# Reading a minibinder's interface with a Pseudomonas DUF3077 protein

The target, a DUF3077 domain-containing protein from Pseudomonas: MKLSASKGLEGRLPEDLLSVCATNATGVPIDAITAACSRVDAVLHLLMAQFNSGPDVERLSDSVIANVIWDVQGTVGLIRSLALHGDKSTYQLVHGAGK

The starting binder, 92 residues long: SAAKERARRQYESLKRAFEQLKELADSLPDSVVIAGLAILAPQFLQLMRENGDDPEYREGFNQVLSVLAEYAKNNKDARIALKMIQKLAEEQ

Predicted complex (target, then binder):
Amino acid sequence: MKLSASKGLEGRLPEDLLSVCATNATGVPIDAITAACSRVDAVLHLLMAQFNSGPDVERLSDSVIANVIWDVQGTVGLIRSLALHGDKSTYQLVHGAGK
Amino acid sequence: SAAKERARRQYESLKRAFEQLKELADSLPDSVVIAGLAILAPQFLQLMRENGDDPEYREGFNQVLSVLAEYAKNNKDARIALKMIQKLAEEQ
Repeated sequence: MKLSASKGLEGRLPEDLLSVCATNATGVPIDAITAACSRVDAVLHLLMAQFNSGPDVERLSDSVIANVIWDVQGTVGLIRSLALHGDKSTYQLVHGAGK
Repeated sequence: SAAKERARRQYESLKRAFEQLKELADSLPDSVVIAGLAILAPQFLQLMRENGDDPEYREGFNQVLSVLAEYAKNNKDARIALKMIQKLAEEQ
């Protein structure tokens, strides 16, 4: 059974910290999207610290900053994928009821 | 509550990512490990603060800082990251 929740976490650190919400909510995975948004917000606070600390404060190397930005970019891509999943998975509920 | 259940799931996800990073640390360049710690630490901090400084969440945050502090002994990026994250924890 390692293919369920643990598969979603192993070997996919930056982009795959999130899994489909364990509540099994049908449709839009709001809990997962909210978690991903909170994650990006937390990381952005660190990135903003590079610019708000004044000219005399040492800054992280370009390499480390690039990796942090890459993580943000990947998490935004995950948020988009979760939103598209919600749209696709609710299509029949919304349009089937209309028909 | 549903909010507490969401926080617990987020915490377990972050904790697993941290454990995986630790498992891989010897096979990765130090700069990659330090970037991973810098990515994880703010997320633990935010989760801790959003949940009333829950002792378990605080422990998770402190564990990440402890590993980062070991790298800070001889790595400038780790030292800078540690100081910035500690400042965020004091101000936020």

The site is mostly helical. Binder helix 1 meets target D31 and A35, while helix 2 lies against nonpolar target residues such as A42, L46 and V68 and the charged R39, D41 and D71. Helix 4 reaches target H45, L46, Q50 and the loop from E58 to S61. All structures and outcomes here are computed, and none is measured.

## 1. Positions 10 and 74

Problem: The starting binder is our first template, the best design so far. Its Q10 rests against target A35, and N74 has no steady partner. What follows from Q to I at position 10 and N to K at position 74?

Solution: Predicted affinity is about the same, so the template stays. Binder I10 only grazes target A35, and K74 remains free. A more hydrophobic position 10 seems to offer little.

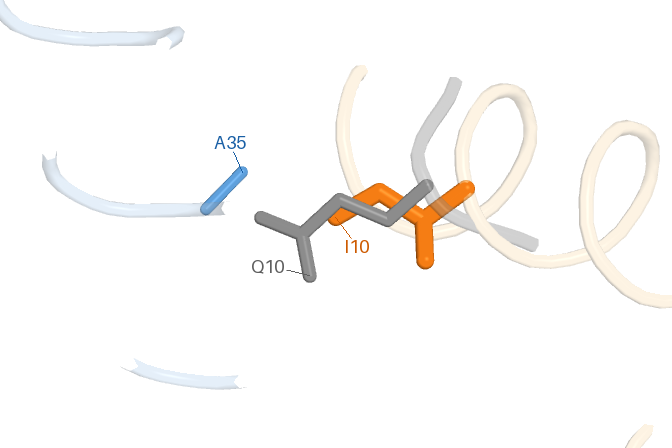
Q to I at position 10 beside target A35, with the old side chain gray, the new one orange and the target blue. Dashes in these pictures mark polar contacts in a single prediction; the text counts only contacts that most of the models share.

## 2. Position 17

Problem: Binder A17 makes no lasting target contact. What does A to E at position 17 do?

Solution: Predicted affinity increases, and this mutant becomes the template. Binder E17 forms a salt bridge with target R39, although binder Q43 loses target V43. Glutamate probably helps by supplying reach and negative charge that alanine lacks.

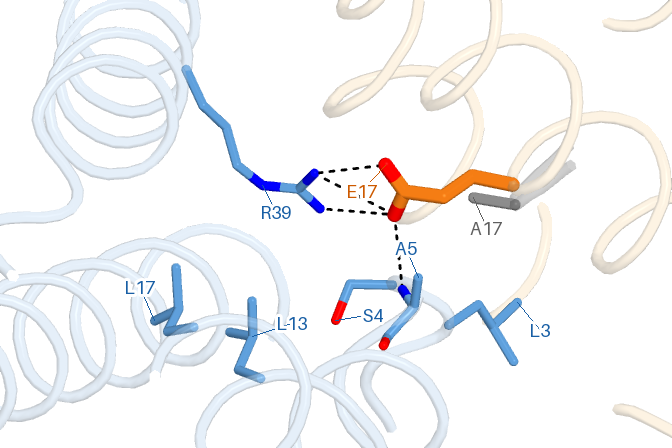
A to E at position 17, with target L13, L17 and R39.

## 3. Position 43

Problem: Binder Q43 lies against target R39 and A42. How does Q to Y at position 43 fare?

Solution: Predicted affinity decreases, and we keep the template. Binder Y43 touches target S38 and R39 and hydrogen-bonds to the backbone of target A35, but the binder shifts. The ring may be too bulky for glutamine's place.

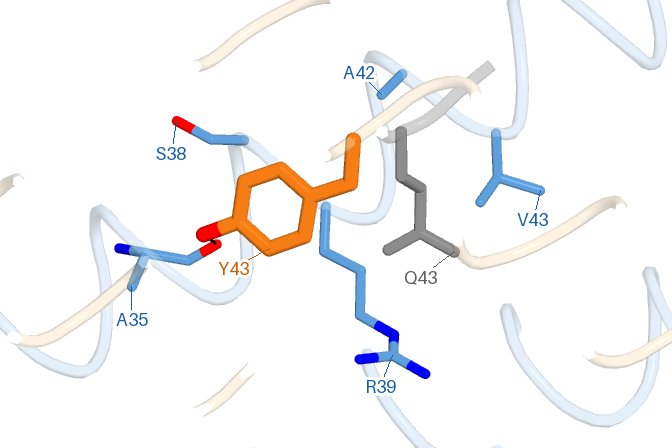
Q to Y at position 43, with target A35, S38, R39 and A42.

## 4. Position 17

Problem: Binder E17 pairs with target R39. What happens with E to Y at position 17?

Solution: Predicted affinity decreases sharply, so E17 stays. Binder Y17 hardly reaches target R39, while binder Q43 regains target V43. The likely cost is the salt bridge, which a neutral ring cannot make.

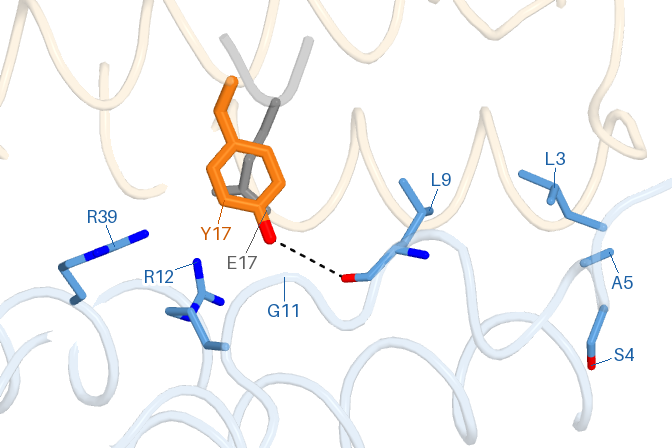
E to Y at position 17, with target R12 and R39.

## 5. Positions 35 and 88

Problem: Binder A35, in helix 2, touches target V64 and N67; binder L88, in helix 4, touches target L46. What about A to T at position 35 with L to F at position 88?

Solution: A large decrease in predicted affinity leaves the template in place. Binder F88 spreads over target H45, L46 and A49, but T35 keeps only target N67, and binder P42 loses target L46. Either larger side chain could be disturbing the fit.

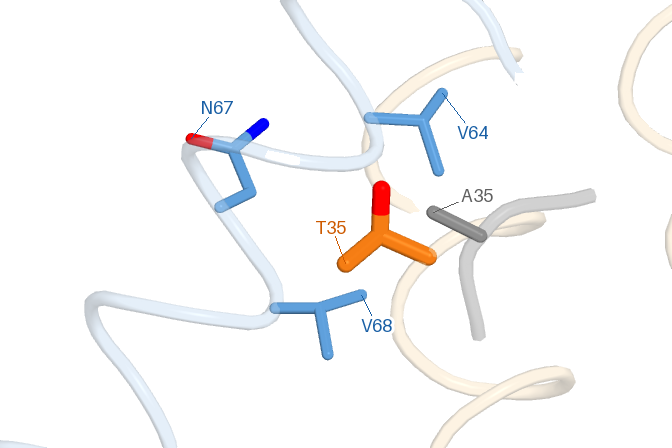
A to T at position 35, with target V64, N67 and V68.

## 6. Positions 20 and 63

Problem: Binder Q20 and Q63, in helices 1 and 3, lack steady target contacts. Do Q to E at position 20 and Q to E at position 63 matter?

Solution: Predicted affinity holds roughly level, and neither change is kept. Neither glutamate finds a partner, suggesting that negative charge alone adds little.

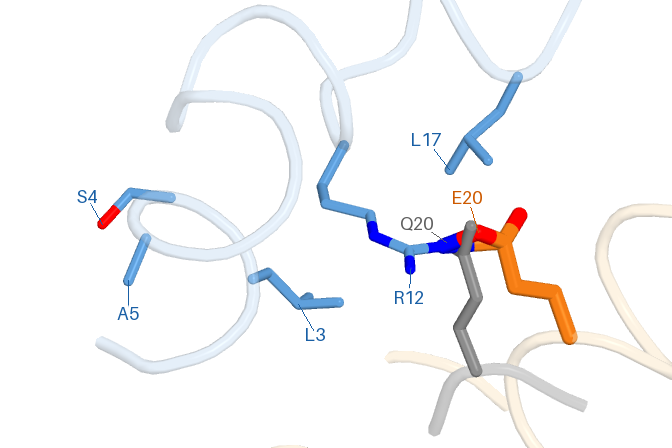
Q to E at position 20, with target R12 and L17.

## 7. Positions 5 and 17

Problem: In binder helix 1, E5 has no target partner and E17 bridges to target R39. What do you expect from E to A at position 5 and E to A at position 17?

Solution: Predicted affinity decreases steeply, and the template stands. Neither alanine engages the target, though binder Q43 recovers target V43. Mutant 2 isolates position 17, making the lost bridge the likelier cause.

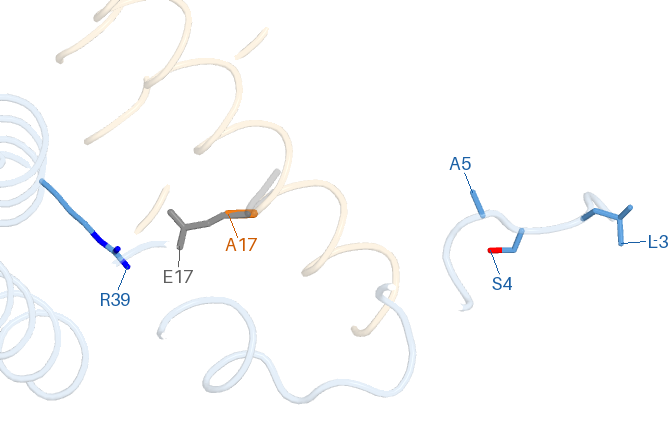
E to A at position 17, with target L3 and R39.

## 8. Position 39

Problem: Binder I39, in helix 2, sits against target V68 and D71. Where does I to K at position 39 lead?

Solution: Predicted affinity decreases, so I39 remains. Binder K39 forms a salt bridge with target D71 and touches target V43, but leaves target V68. The binder moves, its Q43 gaining target V43 and a hydrogen bond to target R39. The new polar contacts apparently cannot repay the lost hydrophobic packing.

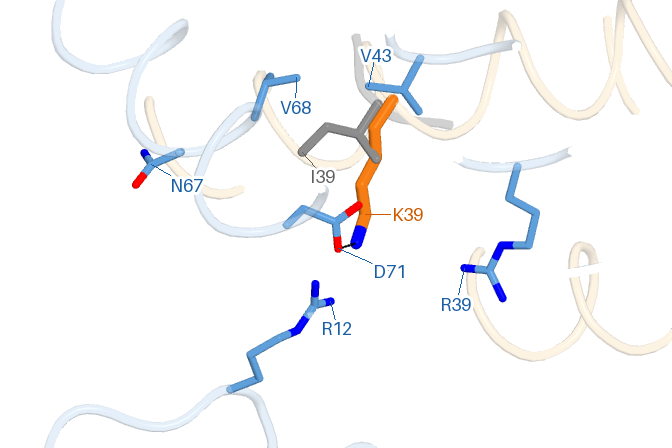
I to K at position 39, with target V43, V68 and D71.

## 9. Positions 23 and 84

Problem: Binder E23, in helix 1, is unengaged; M84, in helix 4, contacts target L46, A49, Q50 and L60. What comes of E to K at position 23 and M to T at position 84?

Solution: Predicted affinity increases, and both changes enter the template. Binder T84 hydrogen-bonds to target Q50, K23 stays unengaged, and the binder resettles with its I85 on target L46. The smaller polar residue may allow better seating, but neither change is tested alone.

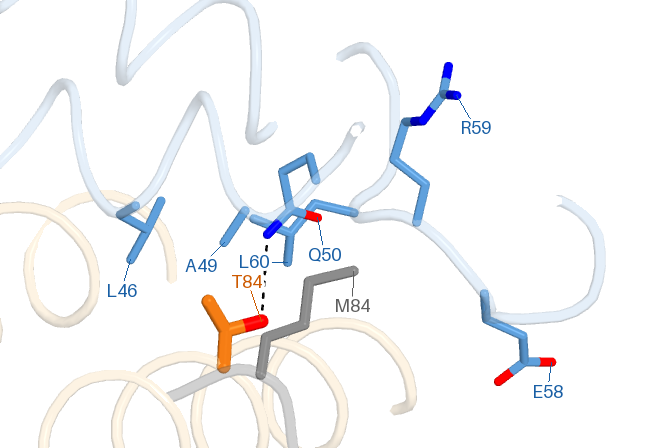
M to T at position 84, with target L46, A49, Q50 and L60.

## 10. Positions 6 and 24

Problem: In binder helix 1, R6 forms a salt bridge with target D31, and L24 has no regular target contact. What results from R to Y at position 6 and L to D at position 24?

Solution: There is little change in predicted affinity, and the template is retained. Binder Y6 leans on target A35, while D24 finds no partner. This bridge appears dispensable, unless the new packing compensates.

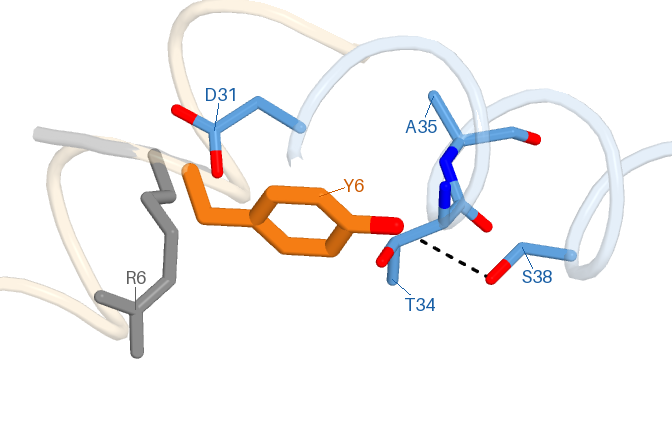
R to Y at position 6, with target D31 and A35.

## 11. Positions 17 and 28

Problem: Binder E17 still pairs with target R39, and the binder's loop residue L28 has no steady partner. How do E to A at position 17 and L to K at position 28 fare?

Solution: Predicted affinity decreases, and both are dropped. Binder A17 merely brushes target L3, and K28 is free. The binder shifts, with Q43 meeting target V43 and T84 meeting target L46. The missing bridge is again the probable cause.

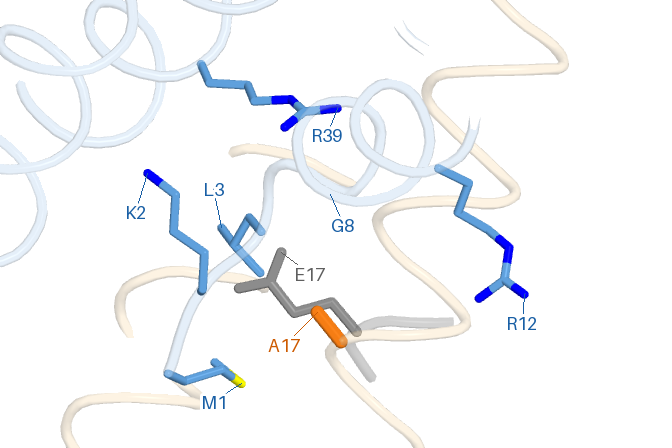
E to A at position 17, with target L3, R12 and R39.

## 12. Positions 42 and 77

Problem: Binder P42, in helix 2, touches target A42 and L46. Binder D77, in helix 4, contacts target L60, S61 and V64, hydrogen-bonding to that serine's side chain and backbone. What of P to F at position 42 with D to Q at position 77?

Solution: Predicted affinity decreases greatly, and the template stays. The complex cannot be modelled reliably, so there are no new contacts to read. Crowding by phenylalanine and disrupted hydrogen bonds are both plausible.

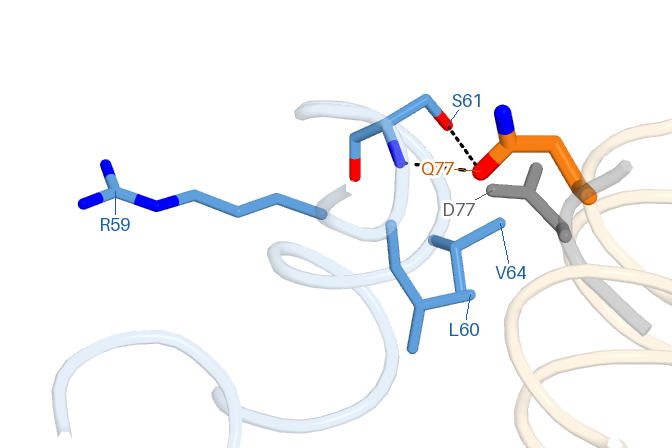
D to Q at position 77, with target L60, S61 and V64.

## 13. Positions 36 and 42

Problem: In binder helix 2, G36 has no lasting target contact, and P42 meets target A42 and L46. What follows from G to K at position 36 and P to A at position 42?

Solution: An increase in predicted affinity makes this the template. Binder K36 is unpaired, and binder A42 touches only target A42. Elsewhere, binder S31 and E50 gain hydrogen bonds to target S63 and S38 respectively, I39 gains target V43, and binder I85 and L88 lose target L46. Glycine and proline both tend to destabilize helices, so either replacement may help helix 2 settle.

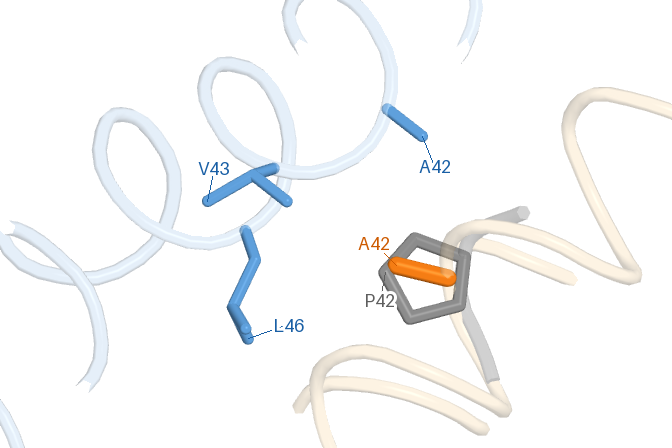
P to A at position 42, with target A42, V43 and L46.

## 14. Position 6

Problem: Binder R6 now touches target D31 without a salt bridge. Does R to N at position 6 make a difference?

Solution: Predicted affinity is essentially unchanged, and R6 stays. Binder N6 scarcely reaches target D31, so this contact seems minor, as in mutant 10.

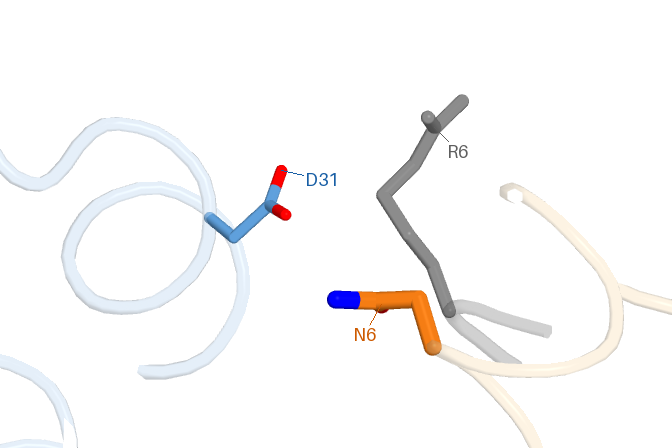
R to N at position 6, with target D31.

## 15. Positions 35 and 84

Problem: Binder A35 touches target N67, and binder T84 hydrogen-bonds to target Q50. What happens with A to Y at position 35 and T to Y at position 84?

Solution: Predicted affinity decreases, and neither is adopted. Binder Y35 contacts target N67 and V68; Y84 meets target A49, Q50 and V57 and hydrogen-bonds to the backbone of target E58. The binder moves: L88 regains target L46, but S31 loses its bond to target S63 and D77 its packing against target S61. Either ring may displace more useful contacts than it adds.

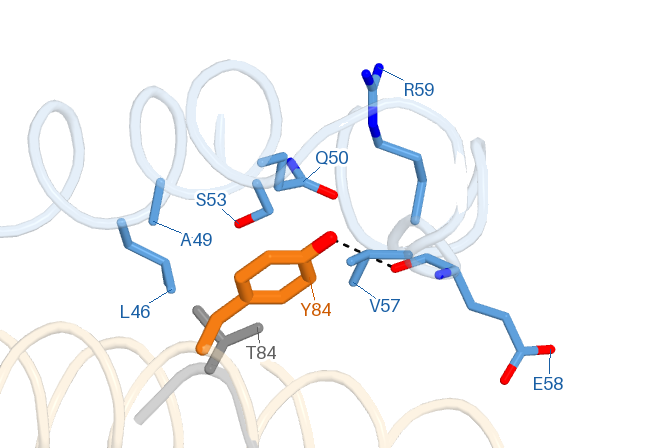
T to Y at position 84, with target A49, Q50, V57 and E58.

## 16. Positions 16 and 77

Problem: Binder R16, in helix 1, forms a salt bridge with target E15. Binder D77 touches target L60 and V64 and hydrogen-bonds to target S61. What do R to H at position 16 and D to F at position 77 bring?

Solution: Predicted affinity decreases sharply, leaving the template as it is. No dependable binding arrangement emerges. Phenylalanine cannot supply aspartate's hydrogen bonds, and mutant 12 also casts suspicion on position 77, though losing R16 may contribute.

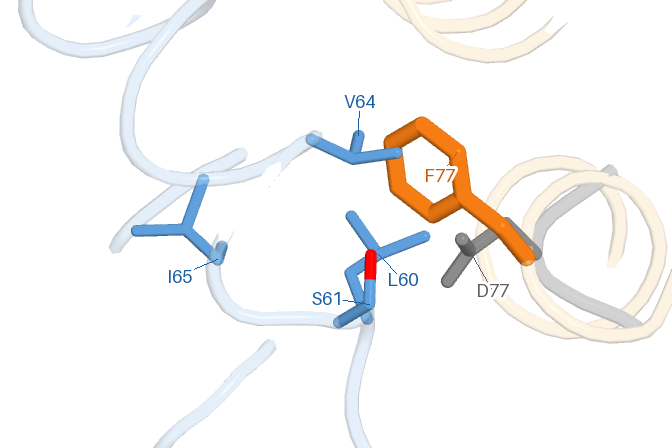
D to F at position 77, laid onto the template's pose, with target L60, S61 and V64.

## What this target wants

The best design overall is mutant 13: SAAKERARRQYESLKREFEQLKKLADSLPDSVVIAKLAILAAQFLQLMRENGDDPEYREGFNQVLSVLAEYAKNNKDARIALKTIQKLAEEQ

It carries E17, K23, K36, A42 and T84, and its predicted affinity is far above that of the starting binder.

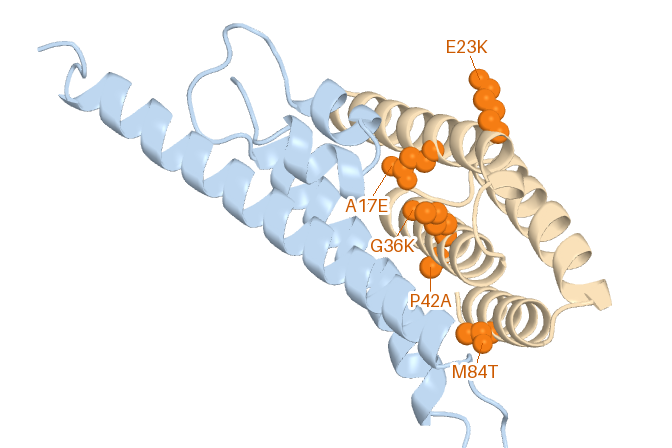
The final complex, with the target pale blue, the binder pale orange and side chains that differ from the start as orange spheres.

The predictions most clearly favor glutamate at binder position 17, facing target R39. In helix 2, they favor hydrophobic I39 against target V43 and V68, and glutamine over tyrosine at position 43. Paired changes give less certain support to small residues at binder positions 35 and 42, aspartate at 77 bonding to target S61, and threonine at 84 bonding to target Q50. Binder positions 6 and 10 appear tolerant.

They argue against lysine at binder position 39 and aromatic rings at 17 and 43. Rings at 35, 42, 77, 84 and 88 also accompany decreases in predicted affinity, though always alongside another change. Extra contacts seem worthwhile only when the rest of the interface still fits.